User: My target is a tetratricopeptide repeat-containing protein from Nannocystis: MSDAPALVSATLAQLYMQQDHLEQARRVVARVLAADPLHGHALALADRLAQRSRARLYAAFQPGRGVVVRWHDAPPDPALHLILAVFRAVPALPGRTSTWITSTRCRAEAGEHTFPIAGGPRPSPASASLCLARLAADGLQVLAVHEAISWPPPPGP
My starting design is a 66-residue minibinder: VARIKNFNPDDFFEFEVIVDDDEDPDDVEFSLEGADTPEGKRVLKLARESLRFHRRRLRFLARLRR

Computed backbone of the complex, before any changes:
């Protein structure tokens, strides 16, 4: 009988998802991405698993305040974090992106948090990525994501 | 080098880094006061994993627009 480490693959995560074993699927995806951060199948599964989570994120940029986040149905987990990444082009450095990452604990099943954004009512243009995640021994387990946020918003038709 | 600020009691952290769009986010070096403590190691891990996830997601979302 083998004492090898647990079998870890994107295929295993997909099998767990097919059996509605979502927590086990999340753990396997996190381990695959810890070993290979650009693993395409595992990244796609992470997004699908986040969409299957009960946890919901609602967020918008509000000038003069920042990114205002509301959530509900977060599990009771002391290791939960809201993580915001703000991306800006660097005009003097083509092909490079300024990445600012900030976080806060998620300590309640539902709540609201505002990530302040510098620049007051007219901040520099940016786009943002937001997730709710737990940090586990085997990597980051993402429970929810929000669609991309930008300021100013994209022009309409 | 990304210098991490950790603002207890909220386990808040932040950092900023300028990265080539093609650069592996694992090449980013982090700096944190108290990095050898258990809390400091946790913050470093969280920062590194957060950068990995969000930079990967940025690339993924950019491909969907094509």
How does it sit?

Expert: The binder's strand, Glu14 to Asp20, pairs with the target strand around Thr97 to Ile101. Its helix lies across the target's sheet, covering Ile83, Ala85, Phe87 and Cys131. All structures and binding effects here are computed, not measured.

User: Characterise the effect of Pro9Tyr with His54Tyr on binding.

Expert: Binder Pro9 has no steady contact, while His54 sits against target Ala85 and Ser129 to Cys131. The prediction is neutral: binding is about the same, so the starting design remains our reference. Tyr54 hydrogen-bonds to the target backbone at Ile83, Ser129 and Cys131, but binder Arg57 loses its hydrogen bonds, perhaps cancelling the gain.

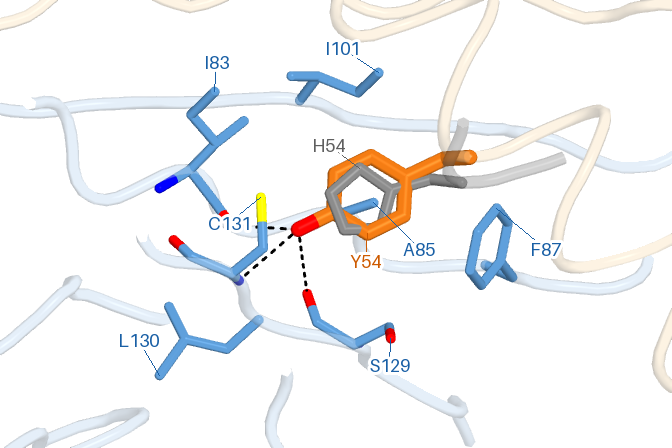
His54Tyr near target Ile83, Ser129 and Cys131, with the old side chain gray, the new orange and target residues blue. Each close-up shows one of several predicted models, with close polar atoms joined by dashes; the discussion ignores those that don't recur across predictions.

User: Binder Phe15 touches target Ile101, and Phe53 touches Cys131, Val142 and Val145. Can I order Phe15Leu with Phe53Arg without losing binding?

Expert: No, predicted binding drops sharply, and no reliable pose emerges. A charge on that hydrophobic patch may be costly, though either change could be responsible.

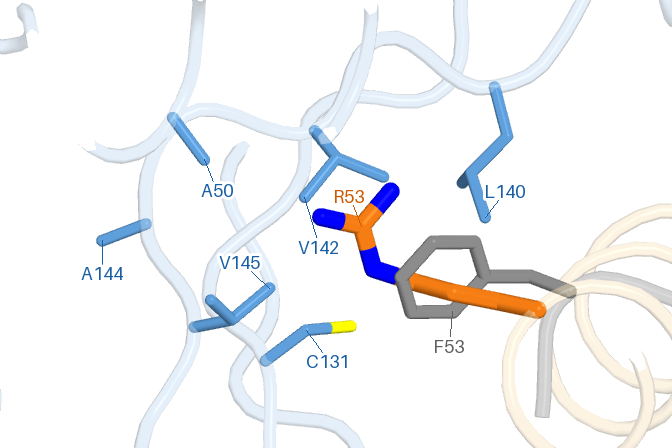
Phe53Arg overlaid on the reference pose, near target Cys131, Val142 and Val145.

User: What's the verdict on Val19Ser, Asp21Pro and Ser50Gln?

Expert: Binder Val19 pairs with target Thr97, Asp21 bonds to Gly95 and Thr97, and Ser50 nestles against Ile83 and Ile101. The verdict is unfavourable: weaker predicted binding. Ser19 keeps its pairing, but Pro21, lacking an amide hydrogen, loses the Gly95 bond, and Gln50 trades target Ile101 for Leu140. Either loss could matter.

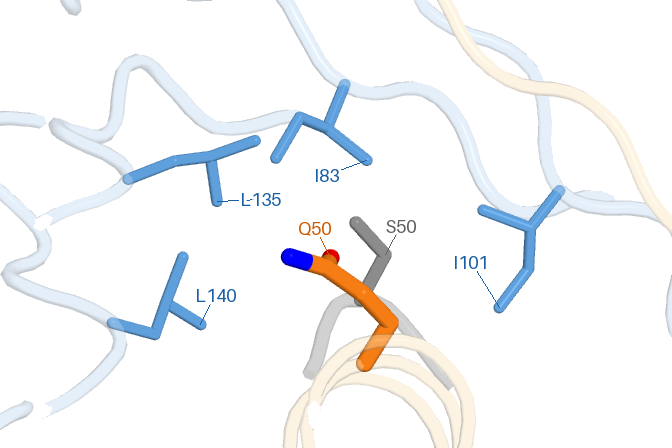
Ser50Gln among target Ile83, Ile101 and Leu140.

User: How would you characterise Phe13Glu with Arg42Trp?

Expert: Binder Phe13 rests on target Ile101 and pairs with the Ser103 backbone; Arg42 grazes His81 and Leu135. Modelled binding suffers. Trp42 settles onto those last two residues, but Glu13 retains only a backbone bond to target Thr102, suggesting a looser entry into the strand.

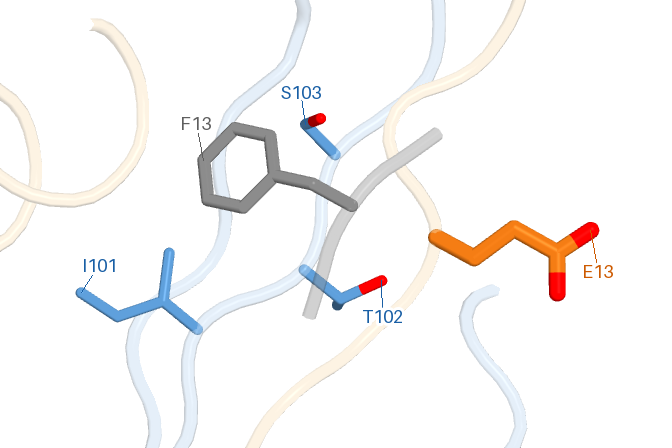
Phe13Glu beside target Ile101, Thr102 and Ser103.

User: Binder Phe13 and Phe15 both cover target Ile101. Is Phe13Gly with Phe15Val safe to order?

Expert: No, binding is expected to fall steeply. Val15 keeps its backbone pairing, but neither position now covers Ile101, and Gly13 loses target Ser103. Binder Phe12 moves in, apparently without making up the difference.

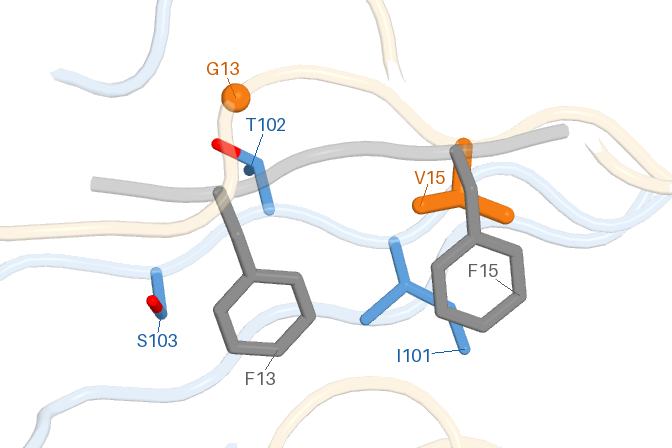
Phe13Gly and Phe15Val along target Ile101 to Ser103.

User: What's the verdict on Phe13Glu, Glu49Ile and Arg55Asn?

Expert: Binder Phe13 contacts target Ile101 to Ser103, Glu49 leans on Leu140, and Arg55 hydrogen-bonds to Thr99. Predicted binding is far weaker. The binder has no dependable placement, so contacts cannot show which change matters.

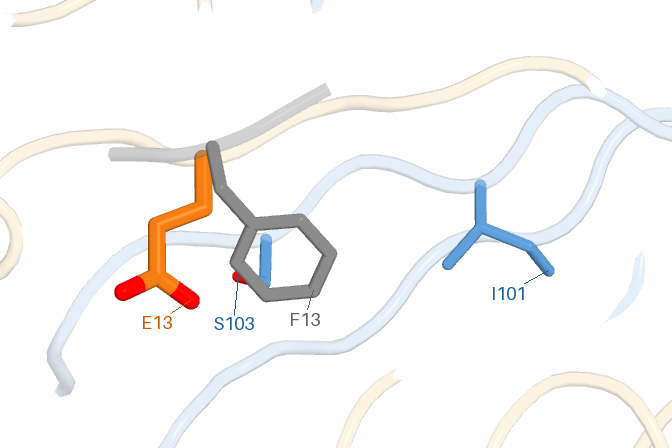
Phe13Glu with target Ile101 and Ser103.

User: Characterise Asp10Asn, Phe15Tyr and Glu16Ile together.

Expert: Binder Asp10 brushes target Arg105 and Arg107, Phe15 covers Ile101, and Glu16 contacts Ser98 and Trp100. Computed binding is essentially unaltered, and the reference stays. Asn10 bonds to both arginines through its backbone, while Ile16 keeps Trp100 but loses the Ser98 hydrogen bond. Tyr15 still covers Ile101, suggesting another aromatic ring fits.

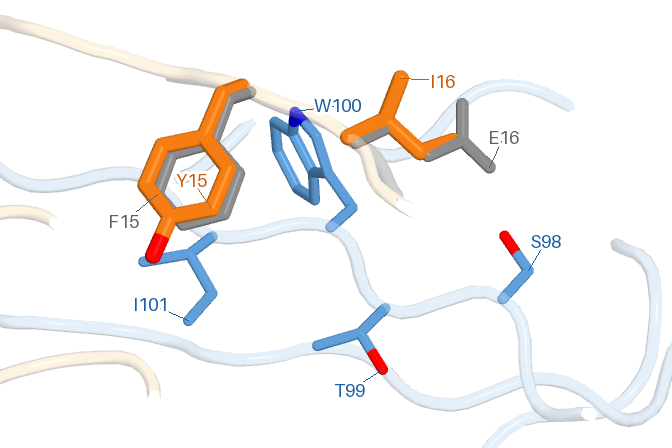
Phe15Tyr and Glu16Ile along target Ser98 to Ile101.

User: Binder Pro9 has no lasting partner, and Ser50 faces target Ile83 and Ile101. Can I order Pro9Ala with Ser50Glu without worry?

Expert: No, predicted binding drops heavily, with no trustworthy pose. Burying a carboxylate between isoleucines is a plausible cause, though it isn't tested alone.

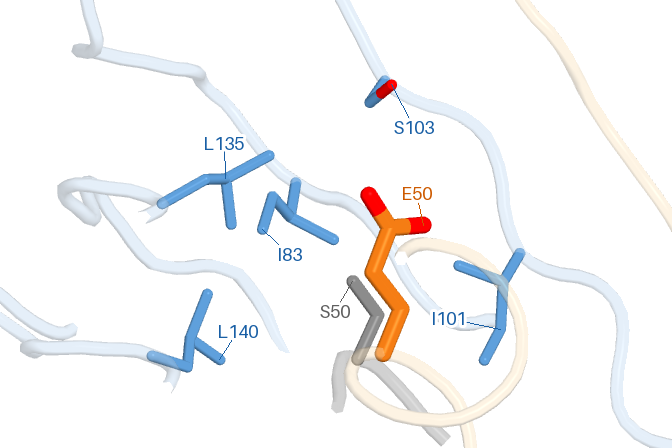
Ser50Glu near target Ile83, Ile101 and Leu140.

User: What's the verdict on Phe12Arg with Phe13Thr?

Expert: Binder Phe12 only skims target Thr102 and Ser103, while Phe13 touches Ile101 and pairs with Ser103. The verdict is favourable: stronger predicted binding, making this variant the reference. Arg12 bonds to the target's Ser103 backbone and lies against Thr104. Thr13 preserves the Ser103 pairing that glutamate and glycine lose, so that pairing may matter more than the ring.

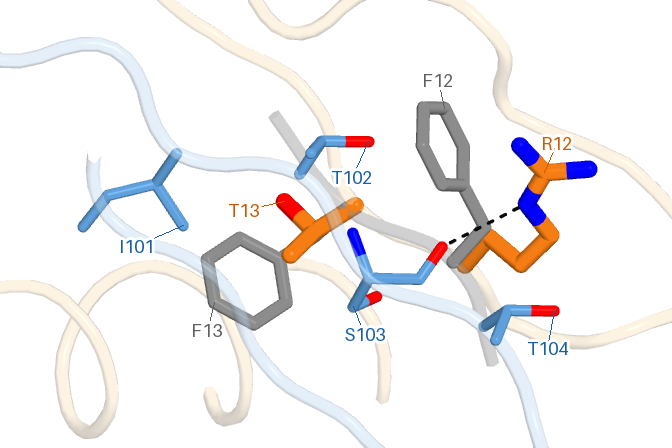
Phe12Arg and Phe13Thr beside target Ile101 to Thr104.

User: Describe the effect of Phe15Val with His54Tyr.

Expert: Binder Phe15 covers target Ile101, and His54 hydrogen-bonds to Ser129. Modelled binding suffers greatly. Tyr54 again bonds to the target backbone, but Val15 hardly reaches Ile101, and the binder loop loses salt bridges to target Arg105 and Arg107. Since Tyr54 appears in an earlier neutral variant, valine is the likelier cause.

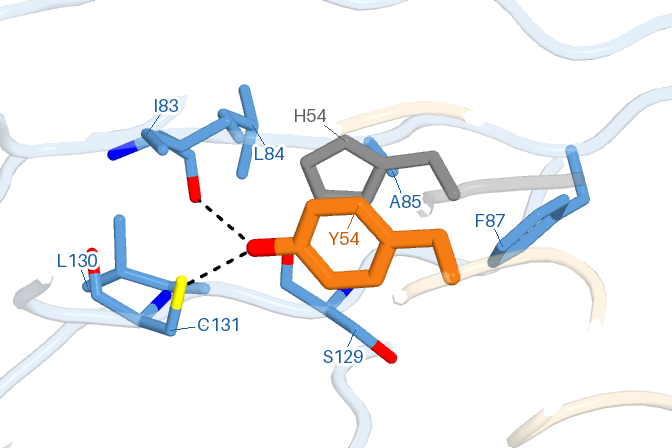
His54Tyr among target Ile83, Ala85, Phe87 and Ser129.

User: Binder Val17 pairs with target Thr99, Lys45 contacts Leu135 and Ala137, and Phe60 touches Gln19. Can I safely order Val17Asn, Lys45Thr and Phe60Leu?

Expert: No, binding is expected to drop a long way. All three new residues make only glancing contact. Asparagine is a poor strand former and threonine lacks lysine's reach, so strand and helix may both loosen.

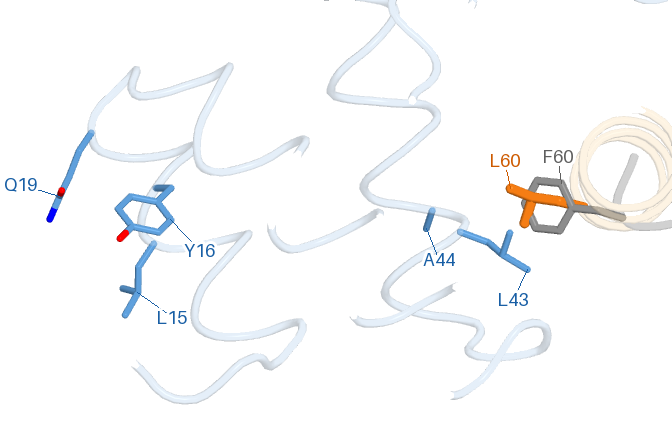
Phe60Leu near target Gln19, Leu43 and Ala44.

User: And the verdict on Asp11Val, Arg63Phe and Leu64Pro?

Expert: Binder Asp11 forms a salt bridge with target Arg105; Arg63 and Leu64 have no stable partners. Predicted binding is stronger, and this variant becomes the reference. Phe63 lies against target Phe87, Arg88 and Thr97, Pro64 meets Pro125 and Ala126, and binder Leu61 gains Phe87 and Ala148. Val11 makes little contact, but binder Asp10 takes over the Arg105 bridge. The newly engaged tail probably explains the gain, though no change is isolated.

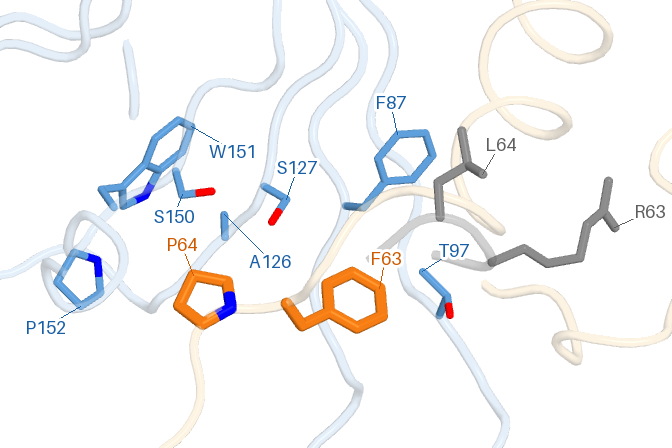
Arg63Phe and Leu64Pro near target Phe87, Thr97 and Ala126, with the old binder overlaid on the new pose.

User: Characterise Asp10Asn, Phe15Val and Glu39Gln.

Expert: Binder Asp10 now bridges target Arg105 and Arg107, Phe15 covers Ile101, and Glu39 has no regular contact. Computed binding suffers badly, leaving the pose uncertain. Losing the charge at position 10 and the ring at 15 could both contribute.

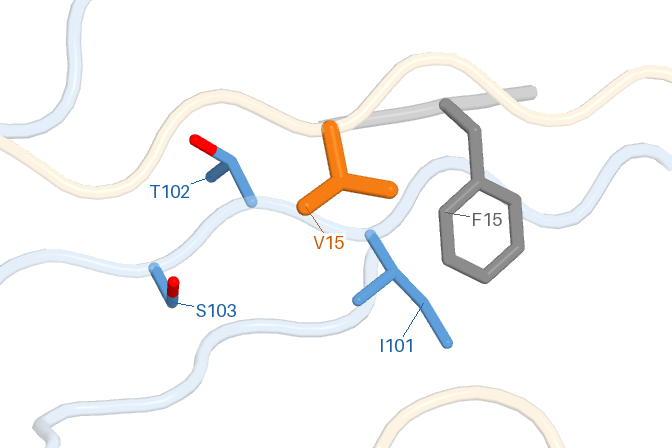
Phe15Val overlaid on the reference pose, beside target Ile101 to Ser103.

User: Binder Phe15 rests on target Ile101, Arg42 grazes Leu135, and His54 bonds to Ser129. Would ordering Phe15Val, Arg42Asn and His54Tyr preserve binding?

Expert: No, predicted binding falls sharply. There is no convincing pose to interpret, but Val15 is again common to large losses.

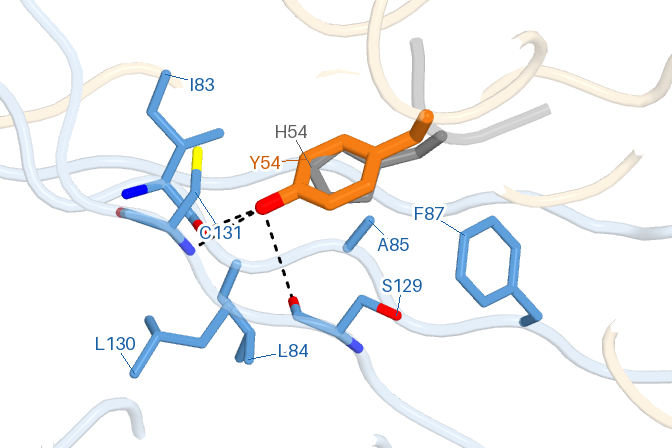
His54Tyr near target Ala85, Ser129 and Cys131.

User: What's the verdict on Ile18His with Phe53Ala?

Expert: Binder Ile18 touches target Val90, Arg96 and Ser98, while Phe53 covers Cys131 and Val142. Modelled binding is much weaker, and the binder finds no clear position. Both changes plausibly remove useful hydrophobic packing.

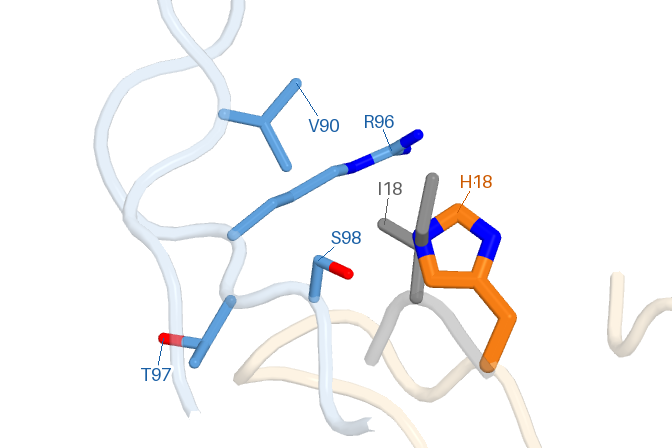
Ile18His overlaid on the reference pose, near target Val90, Arg96 and Ser98.

User: Characterise Glu39Gln, Ser50Met and His54Tyr.

Expert: Binder Glu39 has no steady partner, Ser50 meets target Ile83 and Ile101, and His54 also touches Ile83 while bonding to Ser129. Predicted binding suffers severely. Gln39 stays unengaged and Met50 touches both isoleucines, but Tyr54 makes no hydrogen bonds to the target. Enlarging two helix neighbours may crowd the site.

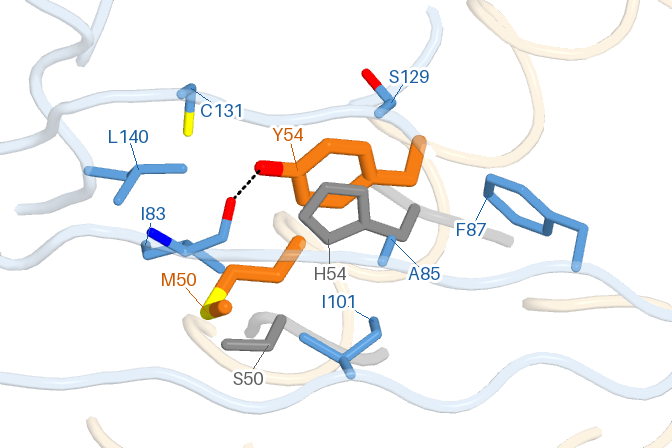
Ser50Met and His54Tyr among target Ile83, Phe87, Ile101 and Ser129.

User: Which design comes out best?

Expert: The one carrying Asp11Val, Phe12Arg, Phe13Thr, Arg63Phe and Leu64Pro, which has a confidently modelled interface and is predicted to bind far better than the start: VARIKNFNPDVRTEFEVIVDDDEDPDDVEFSLEGADTPEGKRVLKLARESLRFHRRRLRFLAFPRR

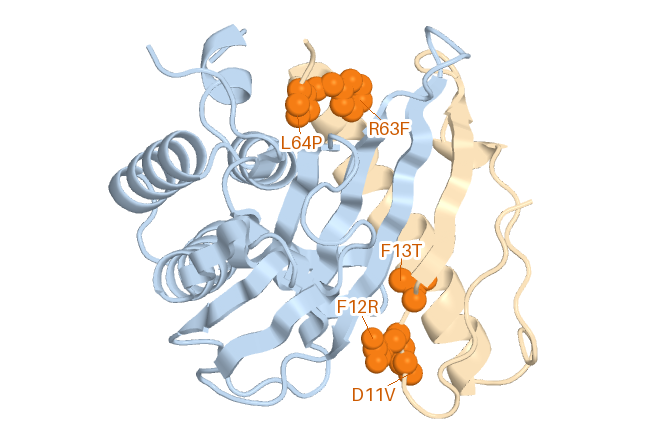
The final complex, with the target pale blue, the binder pale orange and changed side chains as orange spheres.

User: What does this target want from a binder?

Expert: The predictions favour backbone pairing along target Gly95 to Ser103, with an aromatic ring at binder position 15 and branched hydrophobic residues at 17 to 19. In the preceding loop, they favour Asp10 facing the target's arginines, and Arg12 with Thr13 holding target Ser103.

On the binder helix, they favour a long Lys45, a small Ser50, a hydrophobic Phe53 and a hydrogen-bonding ring such as His54. In the tail, nonpolar Phe63 and Pro64 extend the interface over target Phe87 and Ala126.

They disfavour leucine or valine at binder position 15, glutamate or glycine at 13, bulk or charge at 50, and losing the ring at 53. Because every variant combines changes, these individual preferences remain inferences.